Changes to a nanobody against a Rhizobium DUF982 protein

The target is a DUF982 domain-containing protein from Rhizobium sp. Root1220.

Target sequence: MRWTAPVAIRIGKRSSEFVHGPDEAIFFLEHRWPCNKGAQFEVARRRCVEAINQLEHPETAREAFIAAADEAKVLA

Starting nanobody, numbered sequentially along the chain: QVQLQESGGGLVQPGGSLRLSCAASGTPISRLLVGWYRQAPGKERELVASIGTNGWLGYAESVEGRFTISRDNVKNTLYLQMNSLKPEDTAMYYCRDFLTDSWGQGTQVTVSS

This is the structural model for those sequences.
């Protein structure tokens, strides 16, 4: 399952990375996300799981991931 | 509903190799978002590697280049090939499905000379 357009993020001093779908998004949310996790982080994680389980439209999960990335200041 | 069972842990010397297995039942492993976690004594569990439903691979920086995650959809099994093992890799290793938040029982890996 892939989004129609990837989301560009940059965490720390690493190069920008492109996130192409909810599976990839969950890896960044669970592993590489900054410590100051907020409400949008939790929404994005839930929406990505729902999209993988086909209970939610993938583009809704993309929008939620963008909001989490903006909240965490990692949107590139 | 999904059940996960790890195996393959043991005692190895530094620089050695070990292959962990995680047998899944109840659901095809190709439908799961699965990964390996590890927990050293006194520390929190940390993600080591994951494989997405679409086959995308993620690795912790501490293991990148040394560990390889893979799955066999016929055997319904997740693998972790661990090479160039170091004492700091000593931990209980768990497999987890992120979608159901299911955990295996763990398998101990001890790297000691």
């Amino acid at each position: 399952m892939r989004w129609t357009a990837p989301v560009a993020i940059r965490i720390g001093k690493r190069s920008s990375e492109f996130v192409h779908g909810p599976d990839e998004a969950i890896f960044f949310l669970e592993h590489r996300w900054p410590c100051n996790k907020g409400a949008q982080f939790e929404v994005a994680r839930r929406r990505c799981v729902e999209a993988i389980n086909q209970l939610e439209h993938p583009e809704t999960a993309r929008e939620a991931f963008i909001a989490a990335a903006d909240e965490a200041k990692v949107l590139a | 509903q999904v059940q996960l069972q790890e195996s393959g842990g043991g005692l190895v010397q530094p620089g050695g190799s070990l292959r962990l297995s995680c047998a899944a039942s109840g659901t095809p492993i190709s439908r799961l978002l699965v990964g390996w976690y590890r927990q050293a004594p006194g520390k929190e569990r940390e993600l080591v590697a994951s494989i997405g439903t679409n086959g995308w691979l993620g690795y912790a920086e501490s293991v990148e280049g040394r560990f390889t995650i893979s799955r066999d959809n016929v055997k319904n099994t997740l693998y972790l090939q661990m090479n160039s093992l170091k004492p700091e890799d000593t931990a209980m290793y768990y497999c987890r499905d992120f979608l159901t938040d299911s955990w295996g029982q763990g398998t101990q890996v001890t790297v000691s000379s």

All structures and outcomes here are unverified predictions from a structural model.

Round 1 tests the binder changes S50N in CDR2 and L99I in CDR3. Predicted verdict: an impaired binder. One adds an amide and the other shifts a hydrophobic branch, but neither variant nor starting design docks reliably, so contacts cannot explain the loss. The starting design remains the baseline.

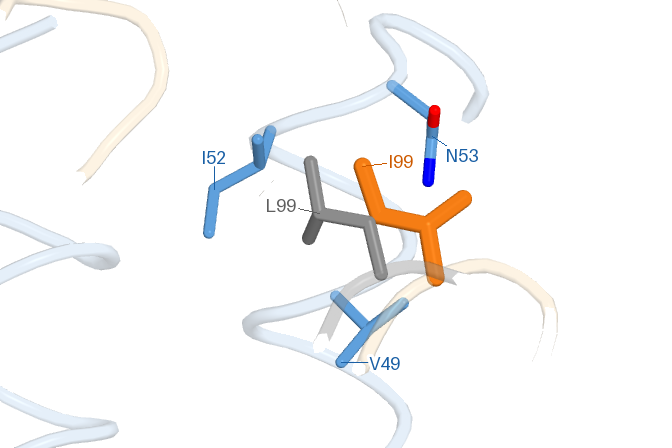
L99I near target V49, I52 and N53, with the old side chain gray, the new one orange and target residues blue. Only one of the repeated predictions is pictured each time, with dashes for its possible hydrogen bonds; the text goes by what most predictions agree on, which may be fewer bonds.

In round 2, the model says L33E, G58L and Y59F weaken the interface. CDR1 gains a charge and CDR2 becomes more hydrophobic, with no trustworthy pose to show which matters. The baseline stays.

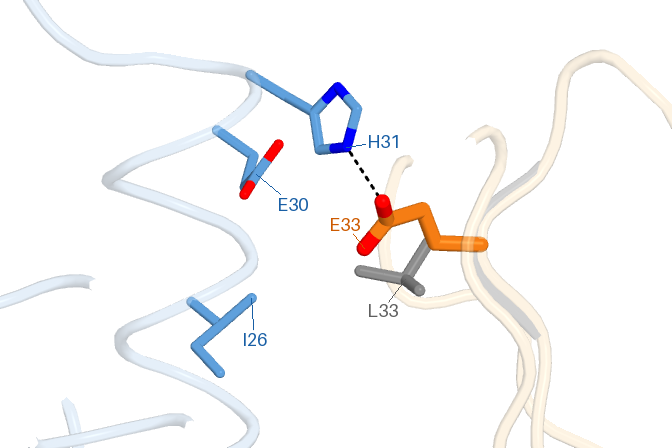
L33E near target I26, E30 and H31, with the old binder laid onto the new pose.

Once L33E and S50D are introduced in round 3, the binder is predicted to hold the target more loosely. The two added carboxylates leave its placement unresolved, and both are dropped.

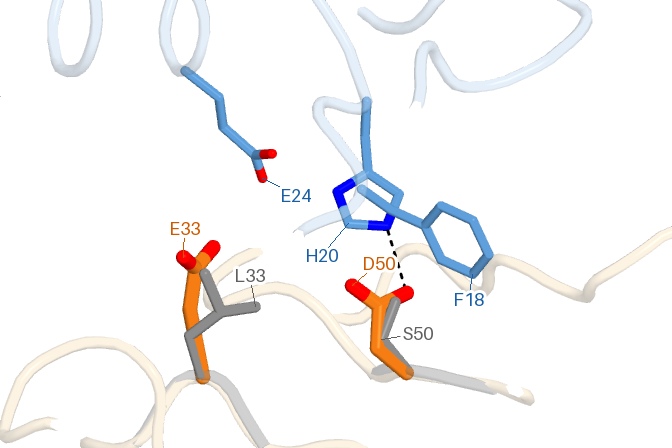
L33E and S50D near target F18, H20 and E24, with the old binder overlaid on the new pose.

With N54K in place for round 4, computed binding is weaker than for the baseline. This puts a positive charge in CDR2, but no dependable contacts account for the result. The binder keeps N54.

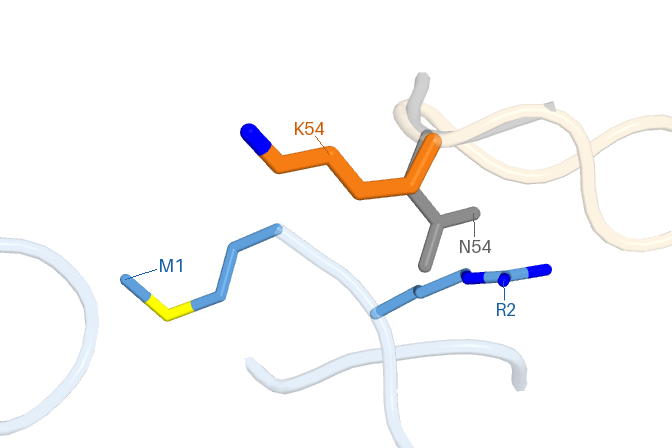
N54K near target M1 and R2, with the old binder overlaid on the new pose.

Round 5 models T53N, W56I and R96H, which appear to impair binding. CDR2 loses an aromatic ring and CDR3 most of a positive charge. Docking remains uncertain, and the set is discarded.

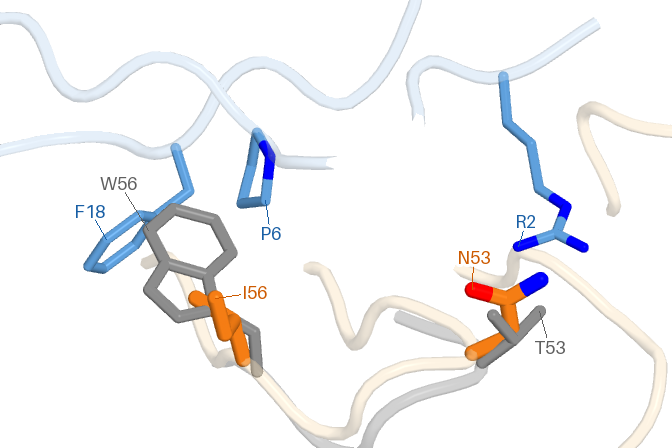
W56I and T53N near target R2, P6 and F18, with the old binder overlaid on the new pose.

Round 6, Y59S and L99W against the baseline: predicted worse. Removing a ring from CDR2 and adding one to CDR3 yields no credible interface. Neither change is kept.

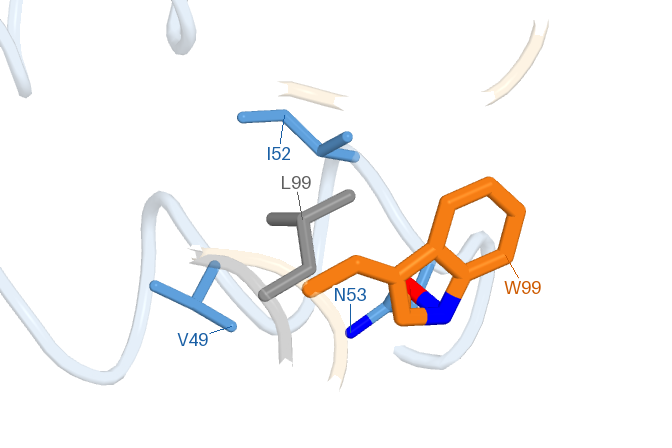
L99W near target V49, I52 and N53.

Round 7 tests T53R with W56F. Predicted verdict: an impaired binder. CDR2 takes on a long cation and a smaller ring, again without a pose firm enough to interpret. The baseline holds.

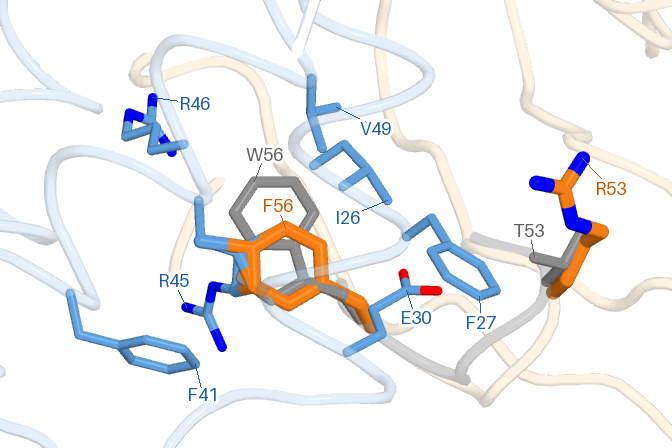
W56F and T53R near target I26, F27, E30 and R45, with the old binder overlaid on the new pose.

In round 8, the model says L33F, W56Q and F98N weaken the interface. Two aromatics become amides while CDR1 gains a ring. With the complex unresolved, the cause is unclear, and all are dropped.

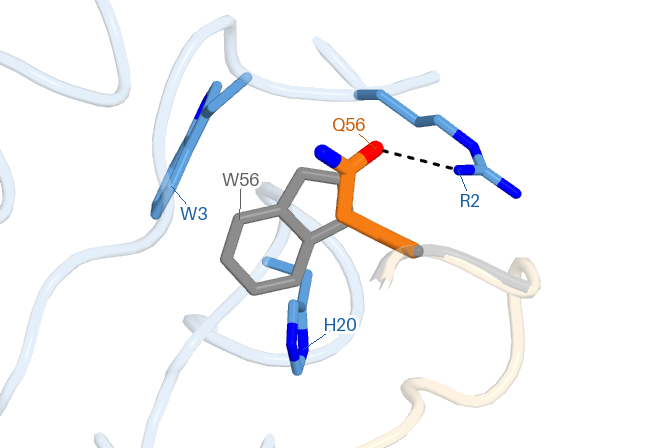
W56Q near target R2, W3 and H20, with the old binder overlaid on the new pose.

Once L33V is introduced in round 9, the binder is expected to bind more loosely. Valine is shorter and may offer less hydrophobic surface, though no reliable contacts confirm this. The binder keeps L33.

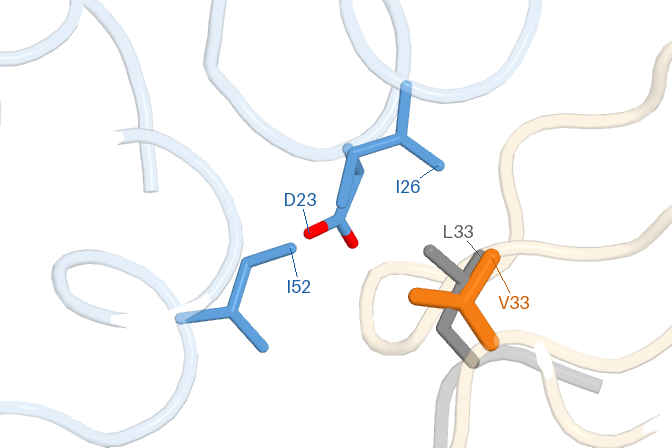
L33V near target D23, I26 and I52.

With W56Y and Y59E in place for round 10, predicted binding is weaker than for the baseline. The more polar CDR2 still finds no settled position, and the pair is set aside.

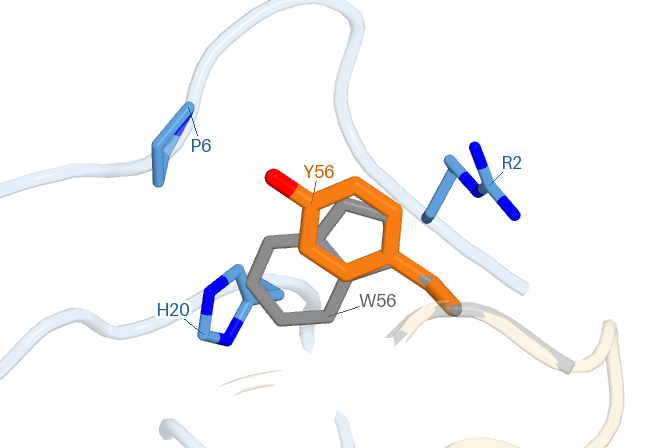
W56Y near target R2, P6 and H20, with the old binder overlaid on the new pose.

Round 11 models Y59F and F98E, which appear to leave binding about the same. Since neither design docks convincingly, this is weak evidence that CDR3 tolerates an acid in place of a ring. The starting design remains the baseline.

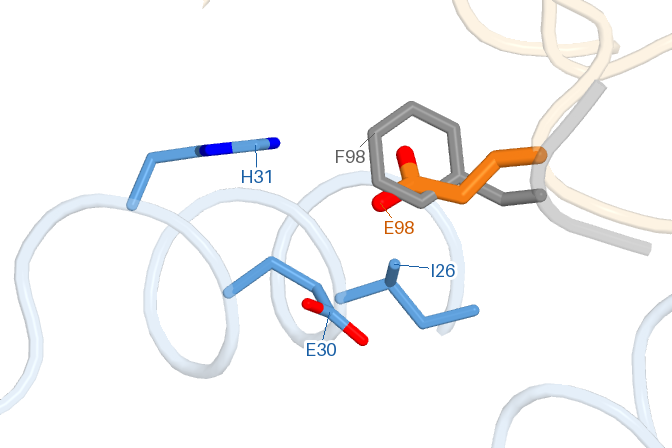
F98E near target I26, E30 and H31.

Round 12, S50Y, T53F and R96N against the baseline: predicted better. A well-defined complex now emerges. Binder Y50 rests on target F27 and hydrogen bonds to the backbone of target D23. Binder F53 lies against target M1, D23 and I52, with its own backbone hydrogen bonded to D23, while binder N96 makes no consistent contact. Replacing small polar side chains with rings plausibly supplies missing hydrophobic surface, though this round cannot separate the changes. All three enter the baseline.

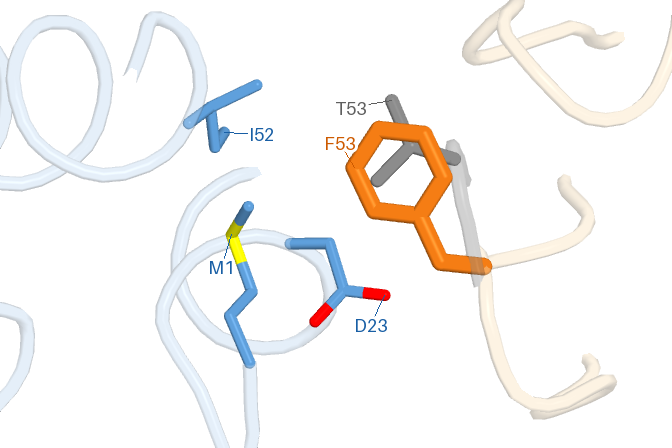
T53F near target M1, D23 and I52.

Round 13 tests Y50M. Predicted verdict: an improved binder. Methionine keeps the contact with target F27 but gives up the hydrogen bond to target D23, and a salt bridge from binder E64 to target R14 also disappears. Lost contacts do not explain a gain; perhaps the flexible, nonpolar chain fits against F27 more easily than tyrosine. M50 is carried forward.

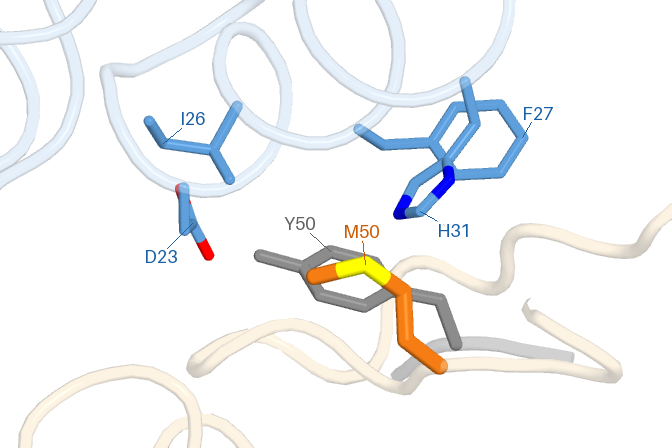
Y50M near target D23, I26, F27 and H31.

In round 14, the model says M50S greatly weakens the interface. Restoring the original serine removes methionine's contact with target F27, and the binder no longer docks reliably. Binder F53 and N96 are therefore not enough in this background. Both tyrosine and methionine reach F27, suggesting that position 50 needs nonpolar bulk that serine lacks. M50 stays.

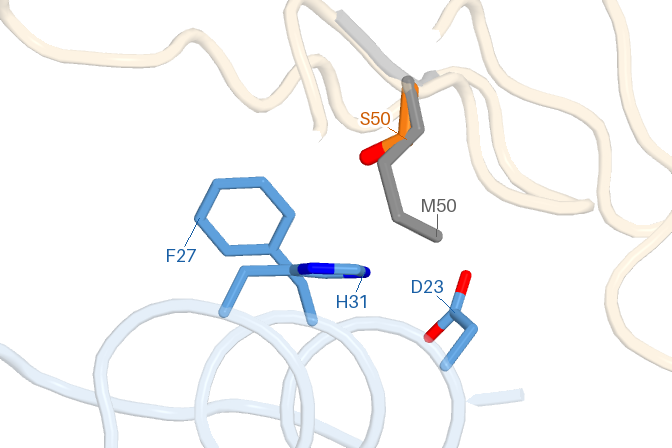
M50S near target D23, F27 and H31.

Once F53D, Y59D and L99Y are introduced in round 15, the binder is predicted to bind far more loosely. In the baseline, binder F53 contacts target D23 and I52, binder L99 also touches I52, and binder Y59 makes a backbone hydrogen bond to target R32. The variant has no dependable pose. An aspartate at 53 could repel target D23 and leave I52 uncovered, but the other changes may share the blame. None is kept.

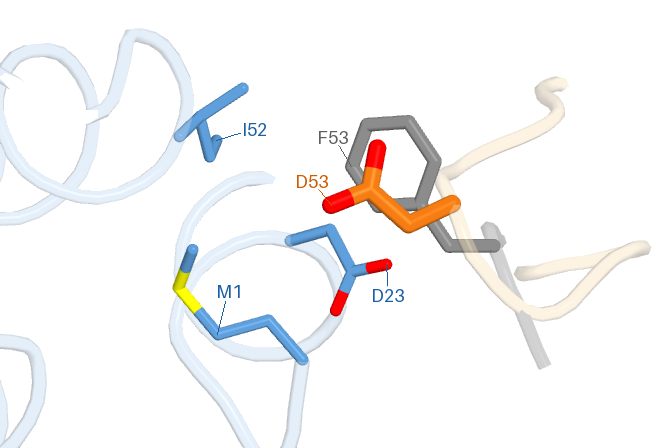
F53D near target M1, D23 and I52.

With G58Y and N96K in place for round 16, computed binding is stronger than for the baseline. Binder G58 only grazes target F27, whereas Y58 lays a ring against it. Binder K96 replaces an uninvolved asparagine and sits near the like charge of target R45. Elsewhere, binder F98 gains a backbone hydrogen bond to target R45, binder L99 reaches target V49, and binder D101 approaches the like charge of target E30. Contacts from binder W56, Y59 and E61 to target F28, R32 and R14, respectively, are lost. Fuller coverage of F27 and closer CDR3 contact may outweigh these costs, though neither change is isolated. Both join the baseline.

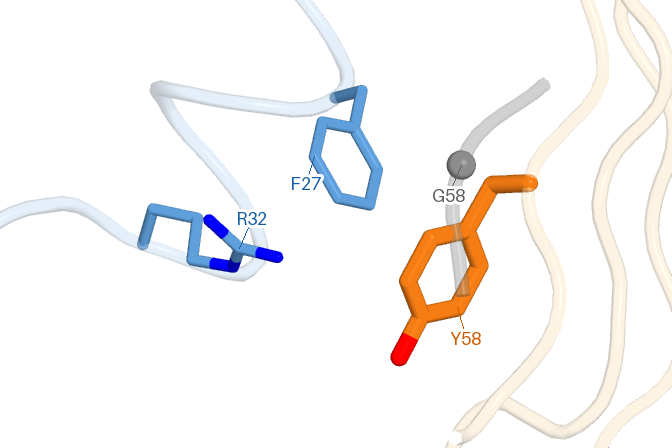
G58Y near target F27 and R32.

Round 17 models F53M, Y58W and K96H, which appear to impair binding severely. Binder M53 keeps phenylalanine's contacts with target D23 and I52 but misses M1, and binder W58 still meets target F27. Binder H96 has no stable partner, and binder D101 loses both a salt bridge to target R45 and its unfavorable proximity to target E30. Disruption of this charged cluster may contribute, but the contacts do not fully explain so large a drop. The baseline is unchanged.

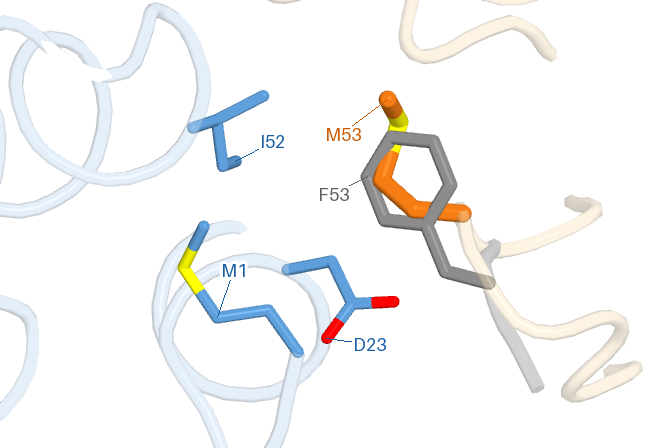
F53M near target M1, D23 and I52.

Round 18, R31D and F98Y against the baseline: predicted better. Binder position 31 in CDR1 only brushes target I52 with either charge. Binder Y98 retains phenylalanine's packing against target I26 and E30 and its backbone hydrogen bond to target R45, and now also touches and hydrogen bonds to target H31. The added hydroxyl is the likelier explanation, although the charge reversal could also help. Both changes are carried forward.

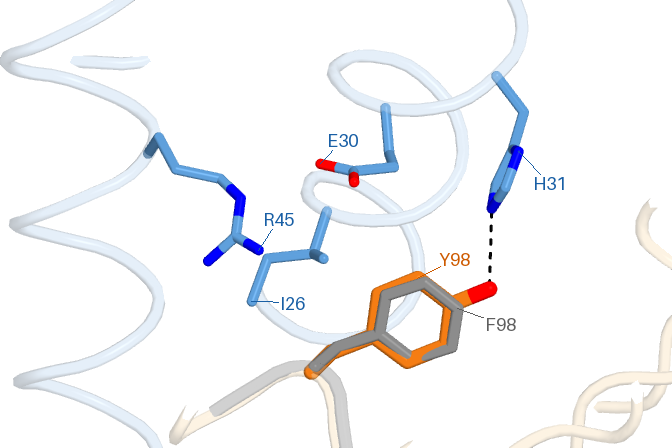
F98Y near target I26, E30, H31 and R45.

Round 19 tests Y98T with L99Y. Predicted verdict: a severely impaired binder. The baseline's Y98 spans target I26, E30 and H31, and its L99 covers target V49 and I52; the variant cannot be placed with confidence. Threonine is probably too short to replace the ring, and tyrosine may crowd the leucine's site. Both are dropped.

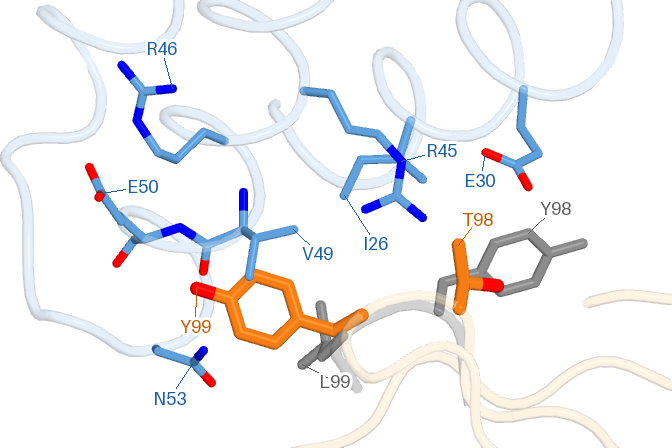
L99Y and Y98T near target I26, E30, R45 and V49, with the variant laid onto the earlier design's pose.

The best design is that of round 18, carrying R31D, S50M, T53F, G58Y, R96K and F98Y. It has a confidently modeled interface and is predicted to bind far better than the start.

Final sequence: QVQLQESGGGLVQPGGSLRLSCAASGTPISDLLVGWYRQAPGKERELVAMIGFNGWLYYAESVEGRFTISRDNVKNTLYLQMNSLKPEDTAMYYCKDYLTDSWGQGTQVTVSS

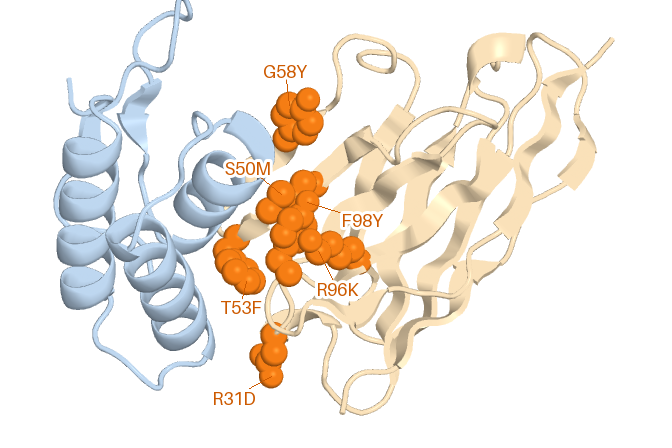
The final complex, with the target pale blue, the binder pale orange and side chains that differ from the start as orange spheres.

The predictions favor a binder that covers this target's mostly helical site with hydrophobic side chains, edged by hydrogen bonds. Target F27 is surrounded by binder M50, W56, Y58 and framework L47. Position 50 has the clearest evidence: methionine is preferred to tyrosine, and serine is strongly disfavored. Binder Y58 also hydrogen bonds to target R32. Binder F53 covers target D23 and I52, with leucines at binder 33 against target D23 and I26, and at binder 99 against target V49 and I52.

At binder 98, the model favors tyrosine, whose ring spans target I26 and E30 and which joins framework Y37 in hydrogen bonding to target H31. Binder K96 and D101 form salt bridges to target E30 and R45, respectively, although each also lies near a like charge.

Besides serine at binder 50, the predictions argue against valine at 33 and lysine at 54, though these two were tested only without a reliable pose. Aspartate at 53, histidine at 96, threonine at 98 and tyrosine at 99 also warrant caution, but each appeared only alongside other changes, so its individual cost is unknown.